# Antibody Fv variants against a PadR family transcriptional regulator

The target is a bacterial transcriptional regulator of the PadR family.

Target sequence: MLHGYRSRKDMPEPKGKKARPEQGKRERYMQPSILLGLYPKPSYGYELIQNIQRFGFVEGQAPPGMIYRHLHQLEGDGLVSSEWDTGAGPAKRMYRLTEEGRQMLALWVEYMERQARNLSAFVEQYRSTRAAGSAEPS

Starting Fv, with heavy (HC) and light (LC) chains each numbered sequentially: VH: QVQLQESGAGLVKPSETLSLTCGVAGGLIRDYVWSWIRQPPGKGLEWIGEIFGEGITNYNPSLKSRVTISVDTSKSQFSLKLSSVTAADTAVYYCARSDIDSPPPLYFVYWGQGTLVTVSS VL: DIQMTQSPSILSASVGDRVTITCRASQSVGDWLAWYQQKPGKAPTLVIYDATSLHYGVPSRFSGTESGTEFTLTISSLQPDDFATYYCQQTQRDNYTFGQGTKLEIK

Predicted structure:
């Protein structure tokens, strides 16, 4: 529930009977990271997990099991879908965004844009104040 | 035909570094999660840590300061180093693989046979 | 960390008995729960995954249940091959923790 309530629209609760673990700071942006990772194209889970490490929203490297469990939850919520890719080897799941997943990603981007503007305004206020206050006669 | 085999010294002196290697079937090492799990004699199982891809590692918090897990894709091997060992580190050490995309994901389906490492003067 | 507590520690039973082993998680793990069987001198083998799913090749006399944070492994009619130590394990958190084990012995 924590991350889905950052937008003006209420986001649906995760479905199912499985209890949700308490989320820490490194899980804060896991949902939008997974959605963004699938935005360009469908992916296998192992590729997706490696690719989202590059987004930099999780301090340090995120465990593959943690990312996979969030991916599984997003599928249960209807934001991601998957199908089995069968061949000579073991079956592998191919994941893709649903239309709801694309819409949810857009809501996350809107929220993040607002946060970025607020942070920029704070930094500019500090710099303006310091420049005015730090002018020395020397 | 997935096969895992632990190798390394079976006796390690206190304060030294325990070092083990797990040989795996060649090929696709970077697509799976590779773990080390240990079992002190007559006791239960303890997960030590994992490595995924080219170096994504996660360690048991109680061991993290002493553990390094690495992979050598050219040799189809991954390894464990556990520094500053004591008698409490005496255990059978297992390497194991879990899958991400193939069922059942994230469970330890493939295990090595295990190797006993004794920490003794 | 999530602690997994098994009961009983030792269970004595006869061939043909129905037995149940319990595992309790200290906090929610959803259905990210496995059961392993281990015979002396051997590596563990996967029996149940996702709390209730039988792994490939495991006999149908094995079953798993989930209720909140309590999980069970049941063997409906013990066979000689089933005498072993059983471990539950959670995979909800990245410090994957095992229960202490339940040794199933012949009476």
């Amino acid at each position: 529930m924590l991350h889905g309530y950052r937008s003006r629209k209420d986001m649906p609760e995760p479905k199912g009977k499985k209890a949700r673990p308490e989320q820490g700071k490194r899980e804060r942006y896991m949902q939008p990271s997974i959605l963004l990772g699938l935005y360009p194209k469908p992916s296998y889970g192992y590729e997706l997990i490696q690719n989202i490490q590059r987004f930099g929203f999780v301090e340090g490297q995120a465990p593959p099991g943690m990312i996979y469990r969030h991916l599984h939850q997003l599928e249960g919520d209807g934001l991601v879908s998957s199908e089995w890719d069968t061949g000579a080897g073991p079956a592998k799941r191919m994941y893709r965004l649903t239309e709801e997943g694309r819409q949810m990603l857009a809501l996350w981007v809107e929220y993040m844009e607002r946060q970025a503007r607020n942070l920029s305004a704070f930094v500019e206020q500090y710099r303006s104040t310091r420049a005015a206050g730090s002018a020395e006669p020397s | 035909q997935v096969q895992l085999q632990e190798s390394g010294a079976g006796l390690v002196k206190p304060s030294e570094t325990l070092s083990l290697t797990c040989g795996v079937a060649g090929g696709l090492i970077r697509d799976y999660v590779w773990s080390w799990i240990r079992q002190p004699p007559g006791k239960g199982l303890e997960w030590i840590g994992e490595i995924f891809g080219e170096g994504i590692t996660n360690y048991n918090p109680s061991l993290k300061s002493r553990v390094t897990i690495s992979v050598d894709t050219s040799k189809s091997q991954f390894s464990l180093k556990l520094s500053s060992v004591t008698a409490a580190d005496t255990a059978v050490y297992y390497c194991a693989r879990s899958d991400i995309d193939s069922p059942p994901p994230l469970y330890f389906v493939y295990w090595g046979q295990g190797t006993l490492v004794t920490v003794s003067s | 960390d999530i602690q997994m507590t098994q009961s009983p520690s030792i269970l004595s039973a006869s061939v043909g008995d129905r037995v149940t082993i319990t595992c309790r998680a200290s906090q929610s793990v959803g259905d990210w729960l496995a059961w392993y069987q281990q015979k002396p001198g051997k590596a563990p083998t996967l029996v149940i995954y996702d709390a209730t799913s039988l792994h490939y090749g495991v006999p149908s006399r094995f079953s798993g249940t989930e209720s909140g944070t309590e999980f069970t492994l049941t063997i409906s009619s013990l066979q000689p091959d089933d005498f072993a130590t059983y471990y539950c394990q959670q995979t909800q958190r990245d410090n994957y923790t095992f229960g202490q084990g339940t040794k199933l012995e012949i009476k």

Every structure here is a prediction, and every binding outcome is computed from the modelled interface rather than measured.

## LC threonine 91 to tyrosine

Changing LC threonine 91 to tyrosine brings a large predicted loss against the starting design. In CDR-L3, Thr91 hydrogen-bonds through its backbone to target Arg69. With tyrosine, the Fv cannot be placed reliably on the target, perhaps because the ring needs more room than this position offers. The start remains the working design.

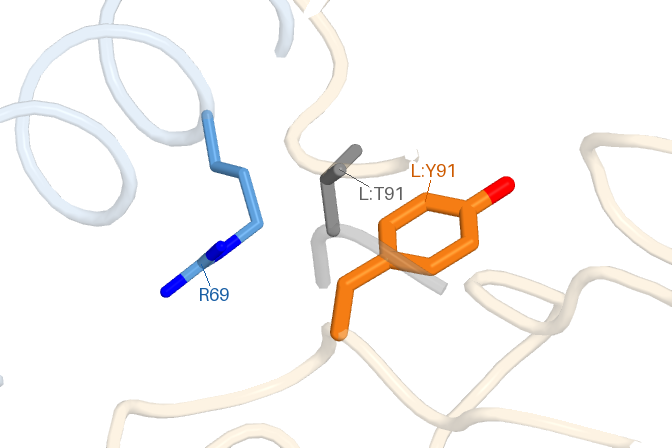
LC threonine 91 to tyrosine near target Arg69, with the old side chain gray, the new one orange and the target residue blue. In every panel, a dashed line is a polar contact in that particular model; the description keeps to bonds found in a majority of the models.

## HC phenylalanine 52 to asparagine and isoleucine 56 to tyrosine

Together, HC phenylalanine 52 to asparagine and HC isoleucine 56 to tyrosine cause a large predicted loss. In CDR-H2, Phe52 lies against target Tyr46, Ile49, Gln50 and Pro64, while Ile56 meets target Gln53 and Gln61. The variant has no dependable binding geometry. A small polar amide may suit this largely nonpolar patch poorly, but neither mutation can be blamed alone, and both are dropped.

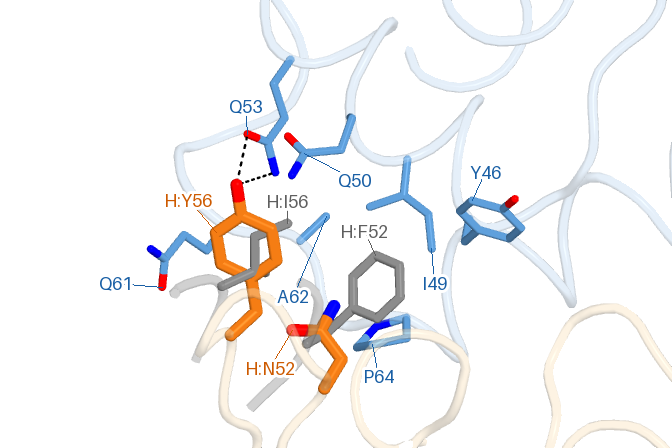
HC phenylalanine 52 to asparagine and isoleucine 56 to tyrosine, with target residues including Tyr46, Ile49, Gln53 and Pro64.

## LC aspartate 31 to isoleucine

A large predicted loss follows from LC aspartate 31 to isoleucine. This CDR-L1 aspartate has no consistent target partner in the working design, and the variant's placement is uncertain, so these contacts do not explain the result. Aspartate stays.

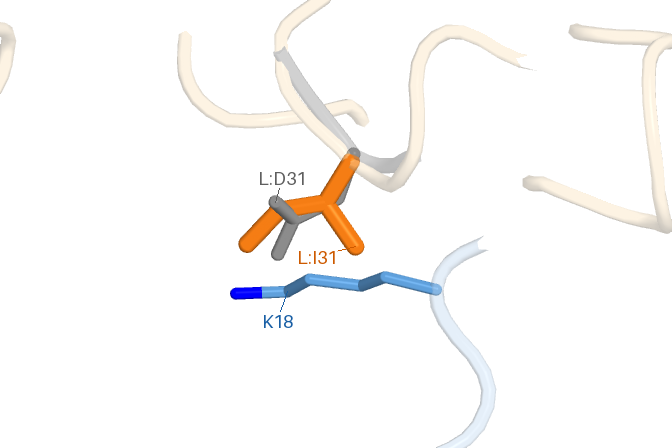
LC aspartate 31 to isoleucine near target Lys18, with the variant laid onto the earlier design's pose.

## LC threonine 91 to alanine

Mutating LC threonine 91 to alanine yields a large predicted gain. The hydrogen bond to target Arg69 survives, since it uses the binder's backbone. Elsewhere, HC Asp101 trades contacts with target Tyr44 and Gly45 for packing against Trp84 and Arg93, and HC Pro104 reaches target Tyr68. A small side chain may let the neighbouring loops settle more favorably, which would also fit the loss with tyrosine. Ala91 enters the working design.

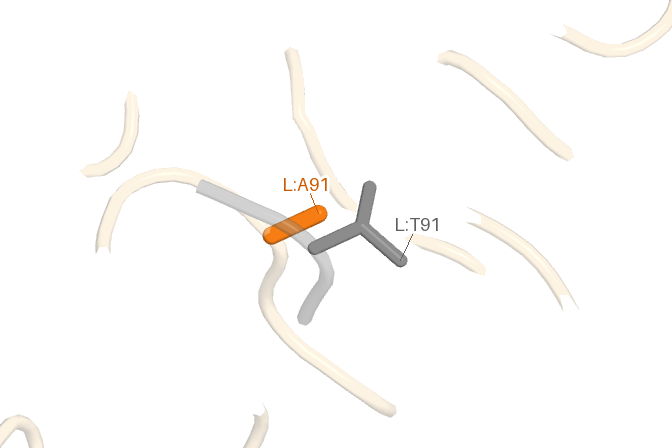
LC threonine 91 to alanine, with no target residue close enough to be drawn.

## HC aspartate 31 to isoleucine

The design carrying HC aspartate 31 to isoleucine shows a predicted gain. Both side chains rest against target Tyr46 from CDR-H1, so the difference probably lies in the chemistry of that contact. An uncharged side chain can cover an aromatic ring without the cost of stripping water from a carboxylate. Ile31 is carried forward.

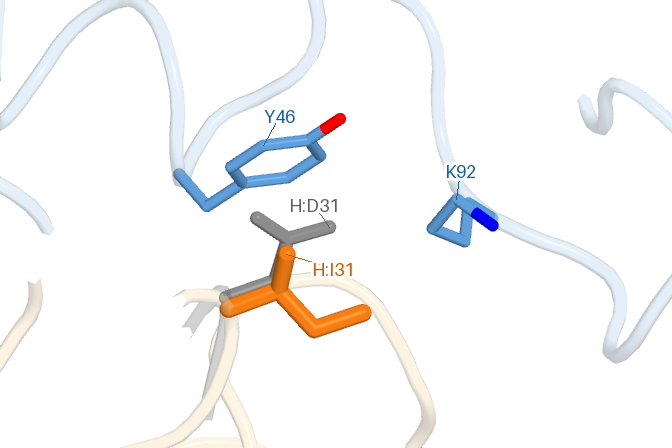
HC aspartate 31 to isoleucine beside target Tyr46 and Lys92, with the old binder laid onto the new pose.

## HC phenylalanine 52 to leucine

Predicted binding is essentially unchanged by HC phenylalanine 52 to leucine. Leucine keeps the contacts with target Ile49 and Pro64 but gives up Tyr46, while HC Ile56 adds target Gln50 and Pro64. The patch appears to accept an aliphatic group in place of a ring, possibly helped by this neighbour. The working design keeps Phe52.

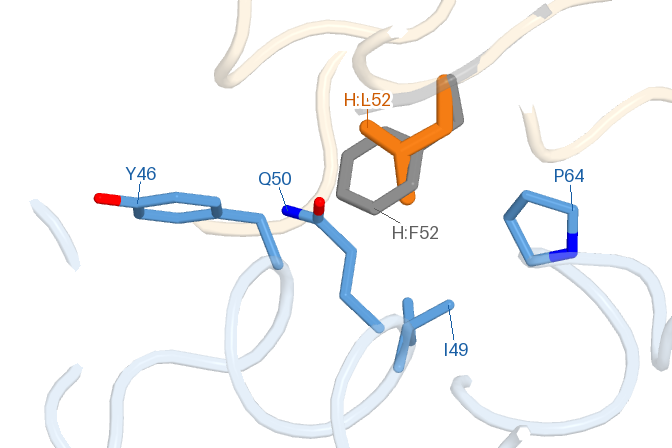
HC phenylalanine 52 to leucine among target Tyr46, Ile49, Gln50 and Pro64, with the old binder laid onto the new pose.

## HC aspartate 101 to valine

With HC aspartate 101 to valine, the design suffers a large predicted loss. The partners of this CDR-H3 aspartate vary between models, but in this comparison it touches target Tyr44, Gly45 and Lys92 and hydrogen-bonds to the backbones of Gly45, Tyr46 and Arg93. Valine only leans against target Trp84 and Arg93. Its side chain cannot accept hydrogen bonds, and nonpolar contact seems a poor substitute. Asp101 is retained.

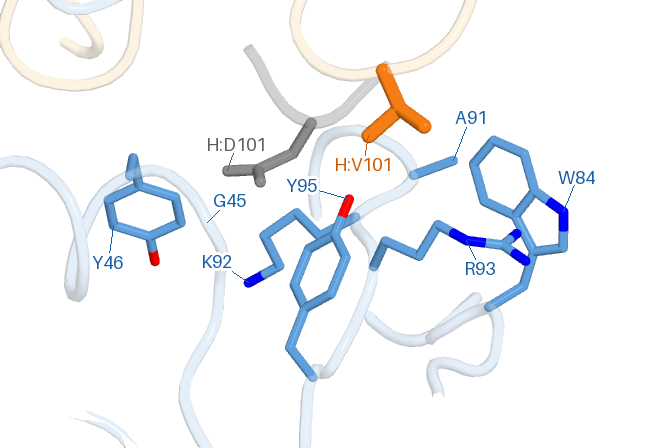
HC aspartate 101 to valine, with target residues including Gly45, Tyr46, Trp84 and Arg93.

## HC leucine 28 to proline and phenylalanine 52 to leucine

Pairing HC leucine 28 to proline with HC phenylalanine 52 to leucine produces a predicted gain. In CDR-H1, Leu28 has no lasting target contact, whereas Pro28 meets target Pro90, as HC Ile31 now does too. HC Leu52 again holds target Ile49 and Pro64 without Tyr46, and HC Ile56 picks up target Ile49 and Gln50.

Because Leu52 alone makes no difference, the gain probably comes from the mutation at position 28, by itself or in combination. Both mutations join the working design.

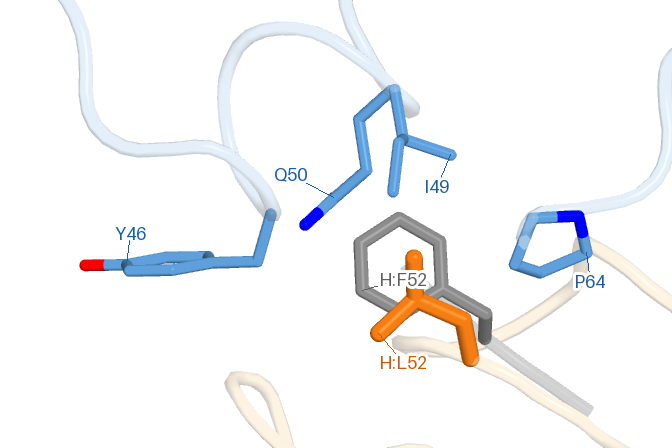
HC phenylalanine 52 to leucine, with target Tyr46, Ile49, Gln50 and Pro64.

## HC aspartate 101 to glutamate

Changing HC aspartate 101 to glutamate results in a predicted loss. In the working design, Asp101 sits against target Trp84 and Arg93 and forms hydrogen bonds with target Tyr95, the Arg93 backbone and, through its own backbone, Tyr68. Glutamate preserves the packing and the Tyr95 bond but loses the other hydrogen bonds. The charge is the same, so the extra methylene likely spoils the geometry. Aspartate stays.

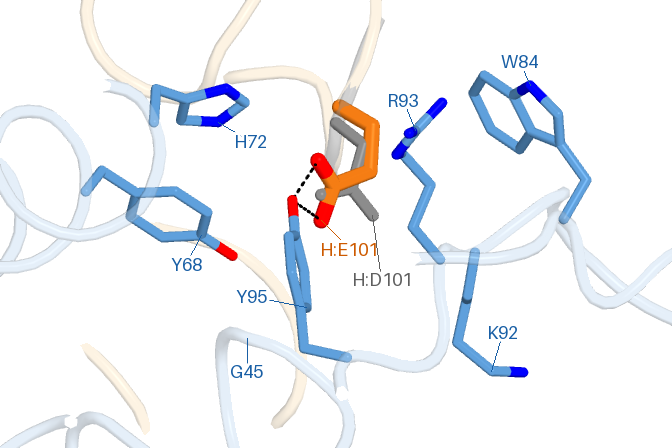
HC aspartate 101 to glutamate, with target residues including Tyr68, Trp84, Arg93 and Tyr95.

## HC proline 28 to serine

The mutation of HC proline 28 to serine leaves predicted binding about level. Serine lets go of target Pro90, which suggests that neither this contact nor proline's rigidity is essential. The earlier gain may owe more to removing leucine than to adding proline. The working design retains Pro28.

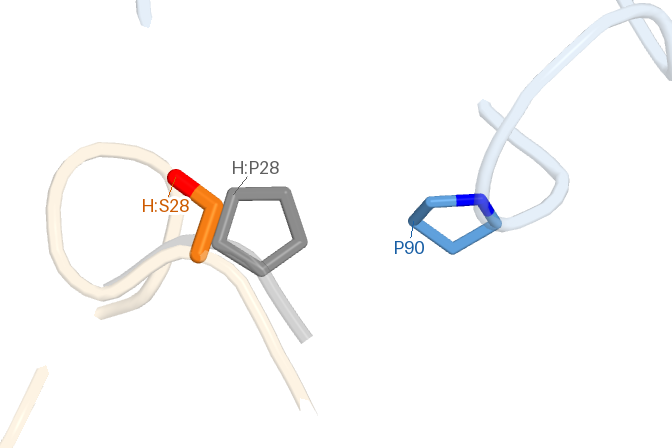
HC proline 28 to serine beside target Pro90.

## HC isoleucine 31 to tyrosine

For HC isoleucine 31 to tyrosine, the prediction is neither a gain nor a loss. Tyrosine maintains contact with target Tyr46 and Pro90 and extends to Lys92. HC Arg30 also meets target Tyr46, and HC Leu106 meets target Tyr68. The added contacts bring no evident benefit, so an uncharged surface against Tyr46 may be all this position needs. Ile31 remains.

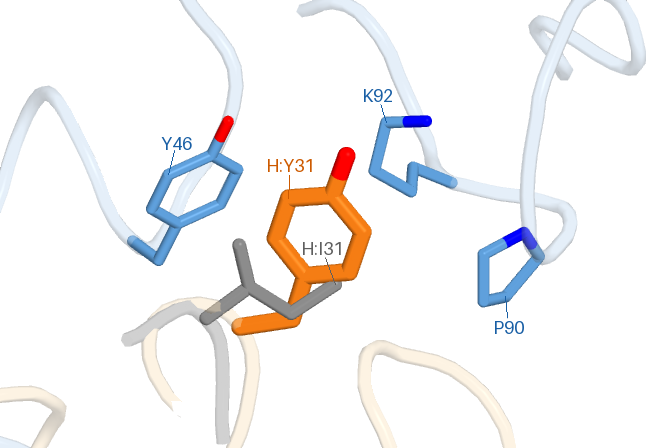
HC isoleucine 31 to tyrosine among target Tyr46, Pro90 and Lys92.

## HC isoleucine 56 to valine

Shortening HC isoleucine 56 to valine makes no appreciable difference to predicted binding. Valine still reaches target Gln50, Gln53 and Pro64 but not Ile49, while HC Leu52 gains target Tyr46. These CDR-H2 side chains seem able to share the surface in more than one way. The working design keeps Ile56.

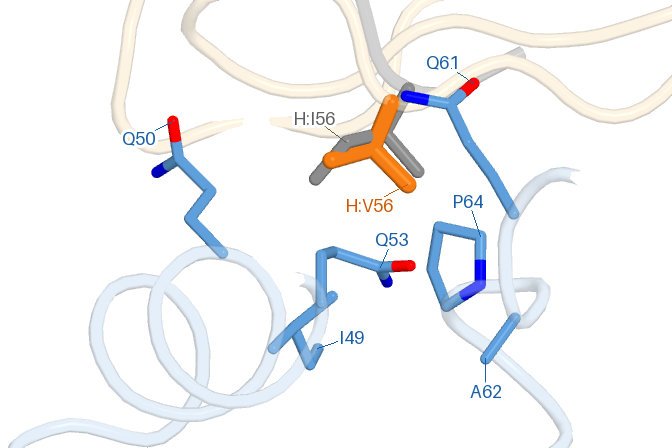
HC isoleucine 56 to valine, with target residues including Ile49, Gln50, Gln53 and Pro64.

## HC valine 33 to serine

Mutating HC valine 33 to serine leads to a predicted loss. Val33, in CDR-H1, rests on target Pro64, whereas serine finds no stable partner and the Fv shifts. HC Glu50 now meets target Pro64, HC Ile100 leaves target Lys92 and gains Gly45 and Tyr46, and HC Pro28 and Ile31 both lose target Pro90. Valine's methyl groups plausibly help seat the Fv against the proline ring, and Val33 is kept.

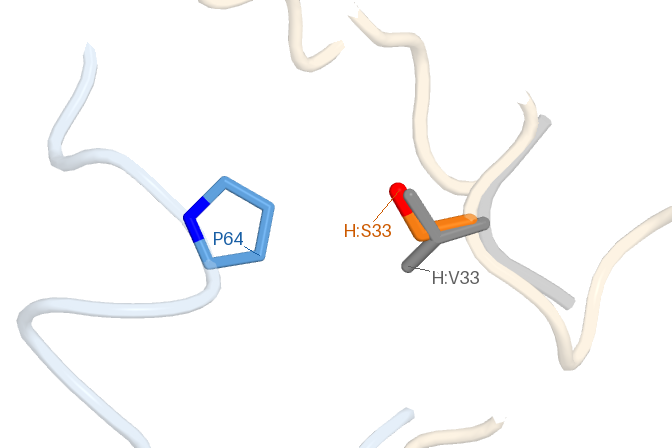
HC valine 33 to serine beside target Pro64.

## LC aspartate 50 to glutamate and aspartate 94 to phenylalanine

Combining LC aspartate 50 to glutamate with LC aspartate 94 to phenylalanine gives a large predicted loss. Position 50, in CDR-L2, makes no persistent target contact with either side chain. Asp94, in CDR-L3, touches target Pro63 and Met66, hydrogen-bonds to the Met66 backbone and forms a salt bridge with Arg69. Phenylalanine keeps only Pro63, and the bond from HC Asp101 to target Tyr68 also disappears.

Losing the carboxylate at 94 is the likelier cause, although this design cannot separate the mutations. Neither is adopted.

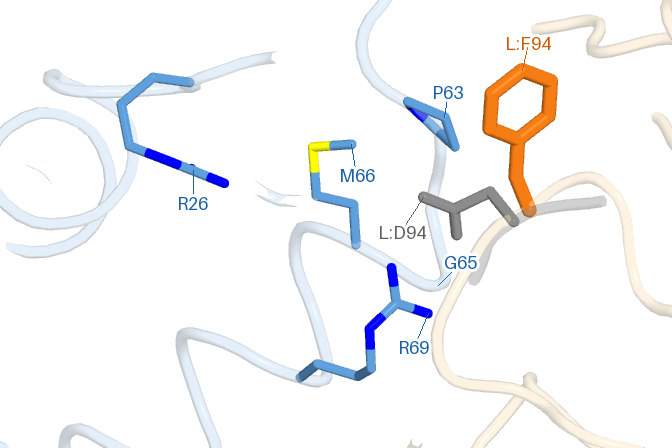
LC aspartate 94 to phenylalanine, with target residues including Pro63, Met66 and Arg69.

## The final design

The best design overall combines LC threonine 91 to alanine with HC aspartate 31 to isoleucine, HC leucine 28 to proline and HC phenylalanine 52 to leucine. It shows a large predicted gain over the start, and its interface is modelled with confidence.

Final sequence: VH: QVQLQESGAGLVKPSETLSLTCGVAGGPIRIYVWSWIRQPPGKGLEWIGEILGEGITNYNPSLKSRVTISVDTSKSQFSLKLSSVTAADTAVYYCARSDIDSPPPLYFVYWGQGTLVTVSS VL: DIQMTQSPSILSASVGDRVTITCRASQSVGDWLAWYQQKPGKAPTLVIYDATSLHYGVPSRFSGTESGTEFTLTISSLQPDDFATYYCQQAQRDNYTFGQGTKLEIK

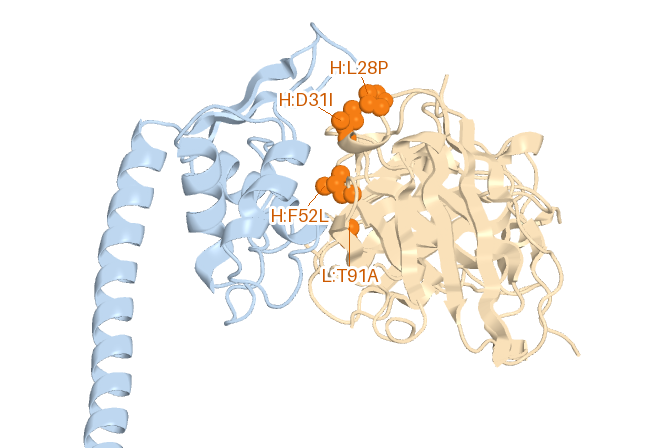
The whole final complex, with the target pale blue, the binder pale orange and the side chains that differ from the start as orange spheres.

## What this target wants from a binder

The predictions favor nonpolar cover over target Tyr46, Ile49 and Pro64. Isoleucine or tyrosine serves at HC 31, valine at HC 33, leucine or phenylalanine at HC 52, and isoleucine or valine at HC 56. At HC 28, proline and serine fare alike.

The polar contacts appear more exacting. Aspartate is preferred at HC 101, where its short carboxylate hydrogen-bonds to the target backbone and Tyr95. Around target Arg69, the favored arrangement has a small alanine at LC 91 and a salt-bridging aspartate at LC 94, with the unvaried LC Trp32 lying against target Tyr68, Arg69 and His72. LC Asp31 pairs with target Lys17 in the final model, a possible reason to keep it acidic.

The predictions disfavor a bulky ring at LC 91, isoleucine at LC 31, aspartate at HC 31, serine at HC 33, and valine or glutamate at HC 101. They also weigh against HC Asn52 with Tyr56 and LC Glu50 with Phe94, each judged only as a pair.